# Shaping an antibody against a DUF2188 protein

The target is a DUF2188 domain-containing protein from Variovorax boronicumulans: MPIDKYTLHKDSDTEKWRLEKEGSDKAKRTFDRKEDALKDLKHAVGPNGGSVRIRKVDNTIQEERTYPRSKDPKSSKG

The starting binder is an antibody Fv, with heavy (HC) and light (LC) variable domains: VH: EVQLVESGGGLVQPGGSLRLSCAASGFPLSKSAMVWVRQAPGKGLEWVAFIGLSGKYKYYADTMKGRFTISRDNSKNTLYLQMNSLRAEDTAVYYCTRSSETSEYKEVWGQGTLVTVSS VL: DIQMTQSPSSLSASVGDRVTITCSASSSVLLVYWYQQKPGKSPKPWIYRTSKLESGVPSRFSGSGSGTDFTLTISSLQPEDFATYYCQHRSVHTRTFGQGTKVEIK

Here is the predicted structure of the unmutated complex.
């Protein structure tokens, strides 16, 4: 099964952290704080899982996490 | 329907001050992220200032360091740009815009207002 | 801060030609926005979120790219397409335009 791809980034207009599926312009979830988003990623991507590209506030890449974690090729981001 | 109309431009001497207004209609400024963008004659587009959806966060291009202030008056549905310590390089057409990141609503631009800073 | 460099700065092309405009970022960006501007007019939003056409934009326009390299393509240039095109990057703190690409009809 192909893995769904997501991005977590801070929305410039609302200043909320926004989890969105690649190709969609609708947020799957929004969060006031990045730490809350990171704690909830497993639930936020849902039962099918997926890969989340996590960005810094300047939109550069911080890390990528794959859910379920057993499918994460880089479970400790270097 | 959705419309932005800038005003308040004109001729001002270096070191002077000017306040630009942007009257919005067809949508509430209180629920919108807004941007000022300028364009010097014959030149490209340059971002000036941003005010976020809640109005809590404001950001400015480095070249406007402490000289420009973005604000809004929700009761008048009007966005402002206060410009102080004006310089010749501030000469430009100034546009206000409603920012949009999605298809839920459209990005909108006004017609612009000309500011000329000259002795 | 991130800089956006457009290439070419200007071009001349014939009606029917395929035209490609490039926008390069000094470091990886999430999304790019494109604007069309005709002389004496305000810029018009044209392509948002890298690849999505604004309402009313003809399907001969497309946008693509990721990371540092983004393109706007016109598959078959029409007389009404000559204009200056700008790319833009957005972050929480900044918005940065490219310097523009002027498209002229030969």
């Amino acid at each position: 099964m192909p893995i769904d791809k997501y991005t977590l980034h801070k929305d410039s207009d609302t200043e909320k952290w926004r989890l969105e599926k690649e190709g969609s312009d609708k947020a799957k979830r929004t969060f006031d704080r990045k730490e809350d988003a990171l704690k909830d990623l497993k639930h936020a991507v849902g039962p099918n899982g997926g890969s989340v590209r996590i960005r810094k506030v300047d939109n550069t890449i911080q890390e990528e996490r794959t859910y379920p974690r057993s499918k994460d090729p880089k479970s400790s981001k270097g | 329907e959705v419309q932005l109309v800038e005003s308040g431009g004109g001729l001002v001497q270096p070191g002077g001050s000017l306040r630009l207004s942007c009257a919005a209609s067809g949508f509430p400024l209180s629920k919108s992220a807004m941007v000022w963008v300028r364009q010097a004659p014959g030149k490209g587009l340059e971002w000036v200032a941003f005010i976020g959806l809640s109005g809590k966060y404001k950001y400015y291009a480095d070249t406007m360091k402490g000289r420009f202030t973005i604000s809004r008056d929700n009761s008048k549905n009007t966005l402002y740009l206060q410009m102080n310590s004006l310089r010749a390089e501030d000469t430009a057409v100034y546009y206000c815009t409603r920012s949009s990141e999605t298809s839920e609503y459209k990005e909108v631009w006004g017609q612009g207002t000309l500011v000329t800073v000259s002795s | 801060d991130i800089q956006m460099t457009q290439s070419p700065s200007s071009l001349s092309a014939s009606v029917g030609d395929r035209v490609t405009i490039t926008c390069s970022a000094s470091s990886s960006v999430l999304l790019v926005y494109w604007y069309q501007q005709k002389p004496g007019k305000s810029p018009k939003p044209w392509i948002y979120r890298t690849s999505k056409l604004e309402s009313g934009v003809p399907s001969r326009f497309s946008g693509s790219g990721s990371g540092t390299d983004f393109t706007l393509t016109i598959s078959s240039l029409q007389p009404e397409d000559f204009a200056t095109y700008y790319c833009q990057h957005r972050s929480v703190h900044t918005r940065t335009f490219g310097q523009g690409t002027k498209v002229e009809i030969k």

The site includes target residues 7 to 25, rich in acidic side chains, and 55 to 61, both mixing strand and loop. Binder residues always carry HC or LC and are numbered sequentially along each chain, not by an antibody scheme; unlabelled residues are the target's.

Every structure and outcome here is a model's prediction, untested by experiment. Each variant is built on and compared with the reference, the best design so far.

## 1. HC Leu53 to Glu, LC Arg90 to Lys, LC His93 to Glu

Q: HC Leu53 and LC Arg90 make backbone hydrogen bonds with Asp13 and Asn59, respectively, while LC His93 rests on Val57. Do these swaps compromise recognition of the target?

A: No, predicted recognition improves, and this becomes the reference. HC Glu53 lies against Asp13 and Thr14, and the LC contacts with Asn59 and Val57 persist. The unchanged HC Glu101 moves its charge away from Asp13 and hydrogen-bonds to His9 and Ser12. That may explain the gain, though no single swap can claim it.

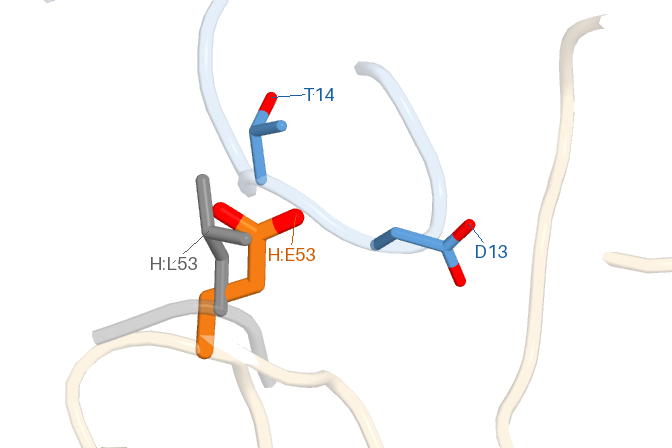
HC Leu53 to Glu beside Asp13 and Thr14, with the old side chain gray, the new one orange and target residues blue. These views use one predicted model apiece and draw its polar contacts as dashes; the text goes by what most predictions agree on, which may be fewer bonds.

## 2. LC Ser27 to Asp

Q: LC Ser27, in CDR-L1, only grazes Thr60. What's this swap likely to do to binding?

A: Enhance it, the model predicts, so the swap is kept. LC Asp27 settles against Thr60. Since threonine is uncharged, a closer fit is the plausible reason.

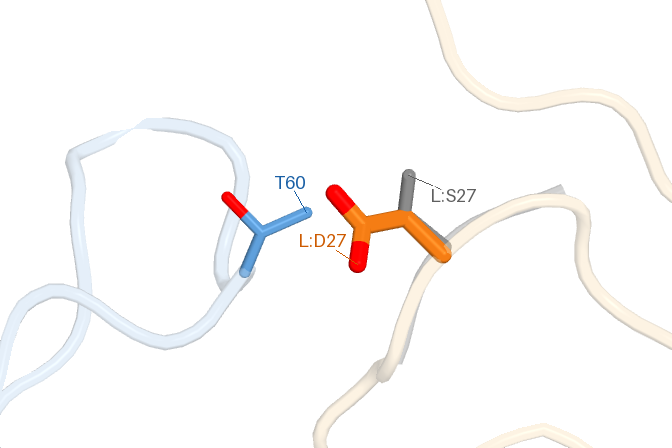
LC Ser27 to Asp beside Thr60.

## 3. HC Tyr59 to Phe, LC Val92 to Asn

Q: HC Tyr59 has no steady target contact, while LC Val92, in CDR-L3, leans on Lys10. What's the binding verdict?

A: Unfavorable: weaker predicted binding, so the reference stays. LC Asn92 adds contacts with Ser12 and Val57, but LC Glu93 now sits near the like-charged Asp58, and HC Ser103 loses its backbone hydrogen bond to Asp25. Those costs may outweigh the additions. HC Phe59 remains disengaged.

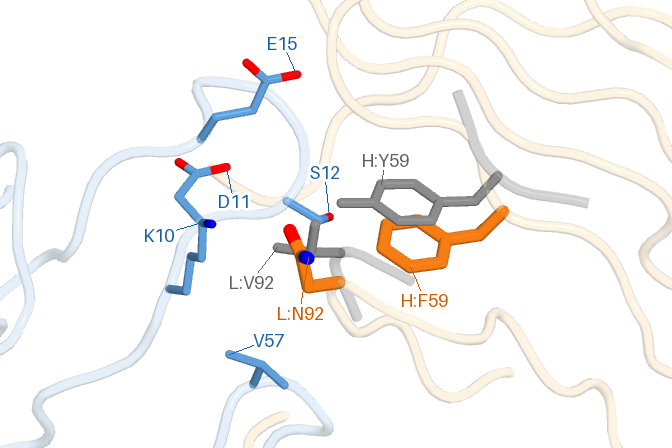
LC Val92 to Asn and HC Tyr59 to Phe, with Lys10, Ser12, Glu15 and Val57.

## 4. LC Leu30 to Ala, LC Lys90 to Glu

Q: LC Leu30 nestles against Thr7, His9, Arg55 and Asn59, and LC Lys90 bonds to Asn59 through its backbone. Do these swaps strengthen the binder's hold?

A: No, predicted binding gets far weaker, and both are dropped. The model cannot place this variant reliably. Alanine is probably too small to span the strands as leucine does, but the charge reversal could also be responsible.

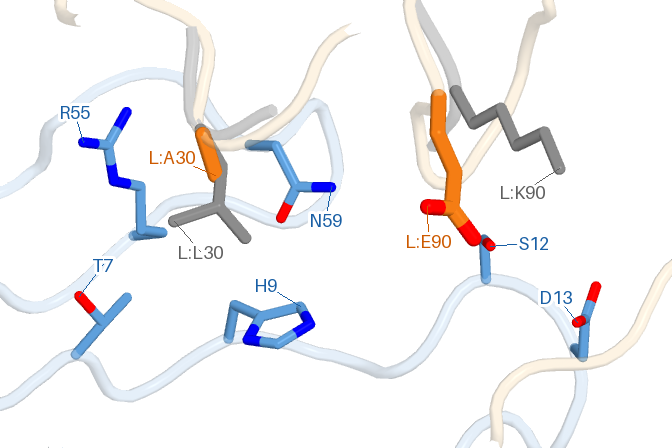
LC Leu30 to Ala and LC Lys90 to Glu, laid onto the earlier design's pose, with Thr7, His9, Arg55 and Asn59.

## 5. HC Ala33 to Met, HC Thr102 to Leu, LC Glu93 to Leu

Q: HC Ala33 sits against Asp13, HC Thr102 skims Arg18 and Asp25, and LC Glu93 rests on Val57. Is binding worse or better with this variant?

A: Worse, by prediction, so it is set aside. HC Leu102 reaches Asp11 and Arg18, and LC Leu93 adds Asp58. However, HC Met33 shifts to Ser12, and HC Ser99 loses its hydrogen bond to Asp13, despite new ones forming nearby. Hydrophobic bulk may suit this charged surface poorly.

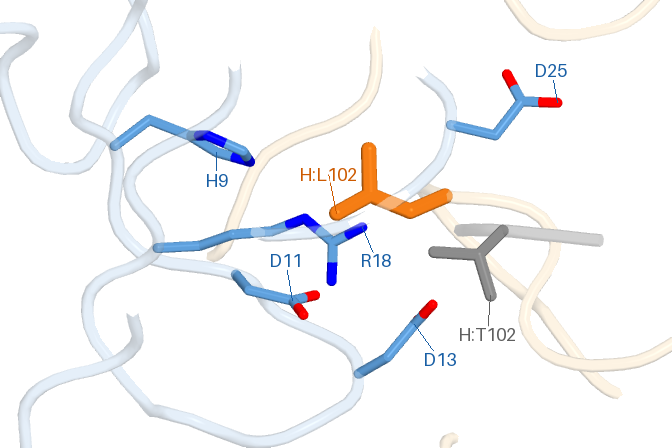
HC Thr102 to Leu, with Asp11, Asp13, Arg18 and Asp25.

## 6. HC Tyr59 to His, LC Arg95 to Thr

Q: HC Tyr59 has no lasting contact, while LC Arg95 forms a salt bridge with Asp13 and hydrogen-bonds to the Ser12 backbone. Do these swaps compromise recognition?

A: Yes, in the model they do, and neither is kept. Neither new residue engages the target steadily, and HC Ser103 loses its bonds to Asp25. Threonine lacks arginine's reach and charge, a loss that a new bond from HC Tyr57 to Lys10 apparently cannot offset.

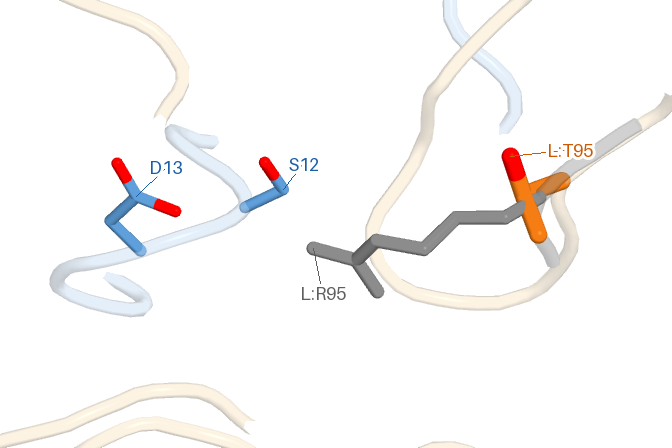
LC Arg95 to Thr beside Ser12 and Asp13.

## 7. HC Ala33 to Thr, LC Arg95 to Leu

Q: Both old residues meet Asp13, HC Ala33 by packing and LC Arg95 by its salt bridge. What are these swaps likely to do to binding?

A: Diminish it greatly, according to the model, so the reference holds. No dependable complex emerges. Leucine cannot balance the charge of Asp13, and branched threonine may crowd it; their shares cannot be separated.

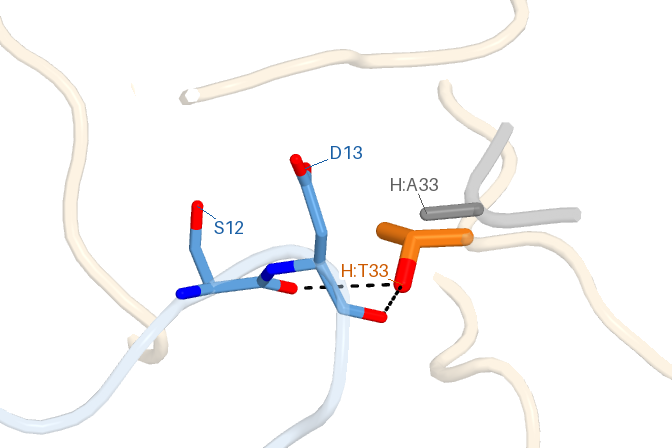
HC Ala33 to Thr beside Ser12 and Asp13.

## 8. HC Phe50 to Leu, HC Thr102 to Glu

Q: HC Phe50 brushes Ser12, Asp13 and Glu15, and HC Thr102 brushes Arg18 and Asp25. What's the binding verdict?

A: Unfavorable: computed binding weakens, and both swaps are discarded. HC Leu50 makes no steady contact. HC Glu102 gains a salt bridge with Arg18 but also approaches Asp11, and HC Ser103 loses its backbone bond to Asp25. Repulsion from a neighbor may undo a salt bridge's benefit.

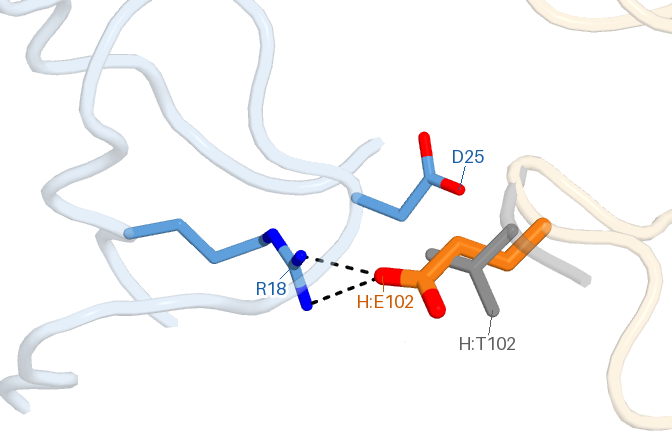
HC Thr102 to Glu beside Arg18 and Asp25.

## 9. HC Ser100 to Asn, LC Asp27 to Glu

Q: HC Ser100, in CDR-H3, just reaches Asp13, and LC Asp27 lies against Thr60. Do these swaps strengthen the binder's hold?

A: No, modelled binding gets weaker, so the reference is unchanged. HC Asn100 makes a backbone bond to Asp13, and LC Glu27 retains Thr60. But hydrogen bonds from HC Ser103 to Asp25 and LC Arg49 to Ser24 vanish, suggesting that this edge of the interface loosens.

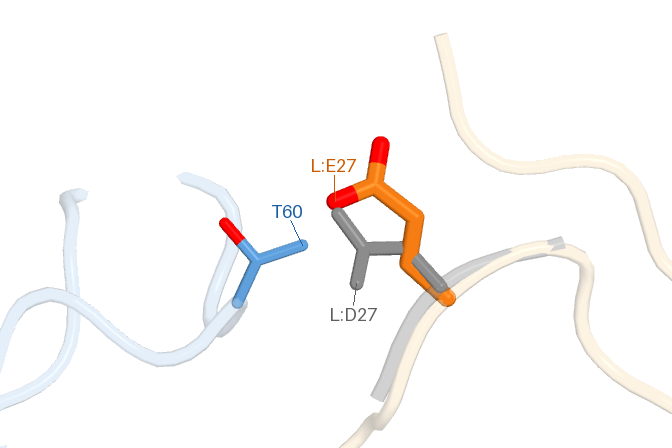
LC Asp27 to Glu beside Thr60.

## 10. LC Lys52 to Pro

Q: LC Lys52, in CDR-L2, lightly touches Gly23 and Asp25. Does binding get worse or better?

A: Neither, the model suggests, and the lysine stays. LC Pro52 has no steady contact, so this peripheral lysine probably contributes little, despite the acid nearby.

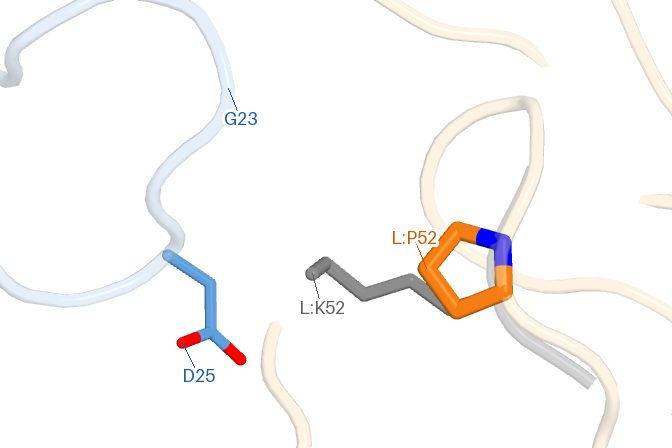
LC Lys52 to Pro beside Gly23 and Asp25.

## 11. HC Glu101 to Tyr, LC Ser91 to Asn

Q: HC Glu101 hydrogen-bonds to His9, Ser12 and Asp13 while lying near the acidic Asp11 and Glu20. LC Ser91 rests on Asp58. Do these swaps compromise recognition?

A: Yes, predicted recognition suffers, and the variant is dropped. HC Tyr101 removes the repulsion and bonds to His9, Asp13 and Asn59, while LC Asn91 keeps Asp58. Yet the bonds to Ser12 disappear, as do those from HC Ser103 to Asp25. That network may be worth more than the electrostatic relief.

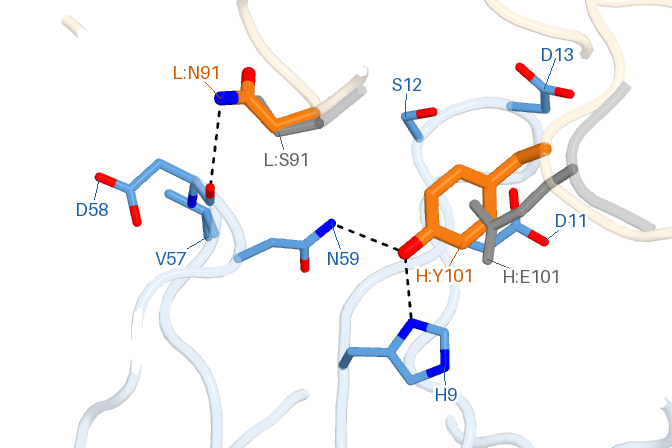
HC Glu101 to Tyr and LC Ser91 to Asn, with His9, Asp11, Ser12, Asp13, Asp58 and Asn59.

## 12. HC Tyr57 to Asn, LC Val29 to Ile

Q: HC Tyr57, in CDR-H2, lies against Glu15, and the LC Val29 backbone bonds to Arg55. What are these swaps likely to do to binding?

A: The prediction is that they enhance it, giving a new reference. HC Asn57 adds a hydrogen bond to Glu15, LC Ile29 preserves the Arg55 bond, and HC Ser100 gains a backbone bond to Asp13. An amide is a good partner for a carboxylate, although the isoleucine may contribute too.

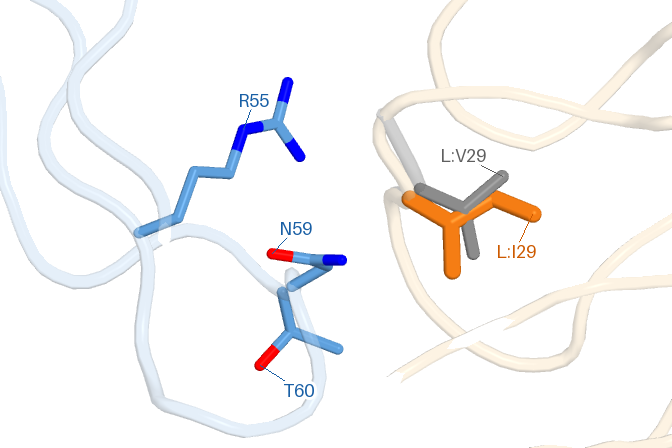
LC Val29 to Ile, with Arg55, Asn59 and Thr60.

## 13. LC Ser91 to Gly, LC Glu93 to Tyr

Q: These CDR-L3 residues rest on Asp58 and Val57, respectively. What's the binding verdict?

A: Strongly unfavorable: much weaker predicted binding, so neither swap survives. The model finds no convincing binding arrangement. Glycine may loosen the loop, or tyrosine may be too bulky, but there are no contacts to tell us.

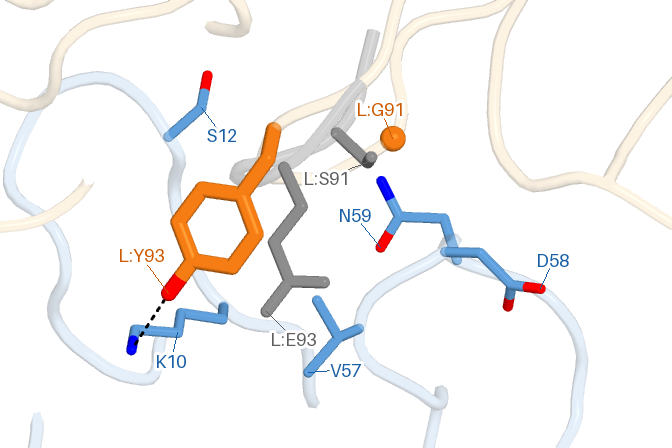
LC Ser91 to Gly and LC Glu93 to Tyr, with Val57, Asp58 and Asn59.

## 14. HC Phe50 to His, HC Tyr59 to Asn

Q: HC Phe50 skims Ser12, Asp13 and Glu15, and HC Tyr59 now grazes Glu15. Do these swaps strengthen the binder's hold?

A: Yes, computed binding strengthens, and this becomes the reference. Neither new residue contacts the target steadily, so the effect looks indirect. HC Glu53 gains a backbone bond with Asp13 as HC Ser100 loses one, and LC Arg95 closes on Ser12. Smaller polar neighbors may let this target loop seat better.

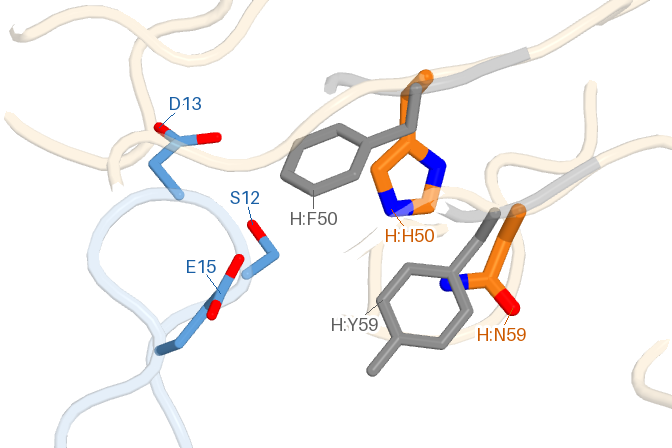
HC Phe50 to His and HC Tyr59 to Asn, with Ser12, Asp13 and Glu15.

## 15. HC Asn57 to Ala, LC Arg95 to Ser

Q: HC Asn57 lies against Glu15, and LC Arg95 holds Ser12 and Asp13. Does binding get worse or better?

A: Worse, the model says, so the reference stands. HC Ala57 scarcely reaches Glu15, and LC Ser95 has no steady contact. HC His50 picks up the Ser12 backbone, but that probably cannot replace the salt bridge.

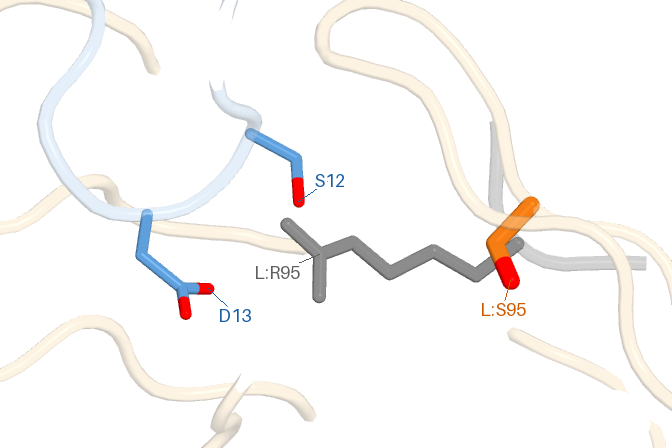
LC Arg95 to Ser beside Ser12 and Asp13.

## What this target wants

Variant 14 is the best overall, predicted to bind far better than the start, with moderate confidence in its interface. It carries HC His50, Glu53, Asn57 and Asn59, plus LC Asp27, Ile29, Lys90 and Glu93.

Its sequence is: VH: EVQLVESGGGLVQPGGSLRLSCAASGFPLSKSAMVWVRQAPGKGLEWVAHIGESGKNKNYADTMKGRFTISRDNSKNTLYLQMNSLRAEDTAVYYCTRSSETSEYKEVWGQGTLVTVSS VL: DIQMTQSPSSLSASVGDRVTITCSASDSILLVYWYQQKPGKSPKPWIYRTSKLESGVPSRFSGSGSGTDFTLTISSLQPEDFATYYCQHKSVETRTFGQGTKVEIK

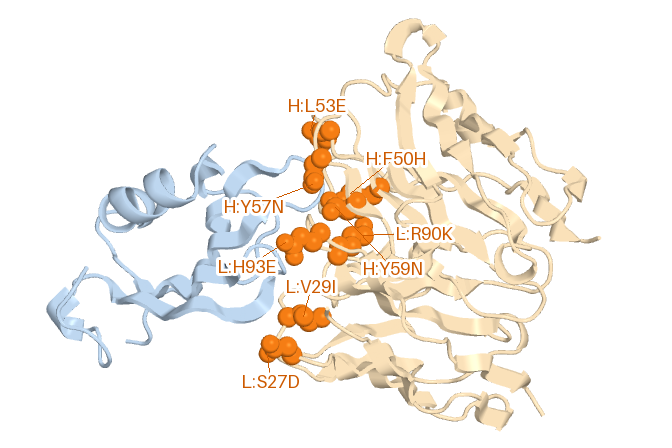
The whole final complex, with the target pale blue, the binder pale orange and side chains that differ from the start as orange spheres.

The predictions favor surrounding the Ser12 and Asp13 loop with a long positive side chain at LC Arg95, a small one at HC Ala33, and hydrogen-bonding partners at HC Ser99 and Glu101. Beside it, they favor polar residues at HC positions 50, 53, 57 and 59.

Across the strands, the favored design keeps hydrophobic LC Leu30 on Thr7, His9 and Arg55, with LC Ser91 and Val92 meeting Asp58 and Val57. LC Asp27 fits against Thr60, the only gain traced to a single swap. At the other edge, LC Arg49 pairs with Glu20 and HC Ser103 bonds to Asp25, while LC Lys52 seems dispensable.

The predictions argue against replacing LC Arg95, shrinking LC Leu30, enlarging HC Ala33 or Thr102, or gaining contacts at the expense of the Asp25 bonds. Each of these warnings comes from combined swaps, so each remains an inference.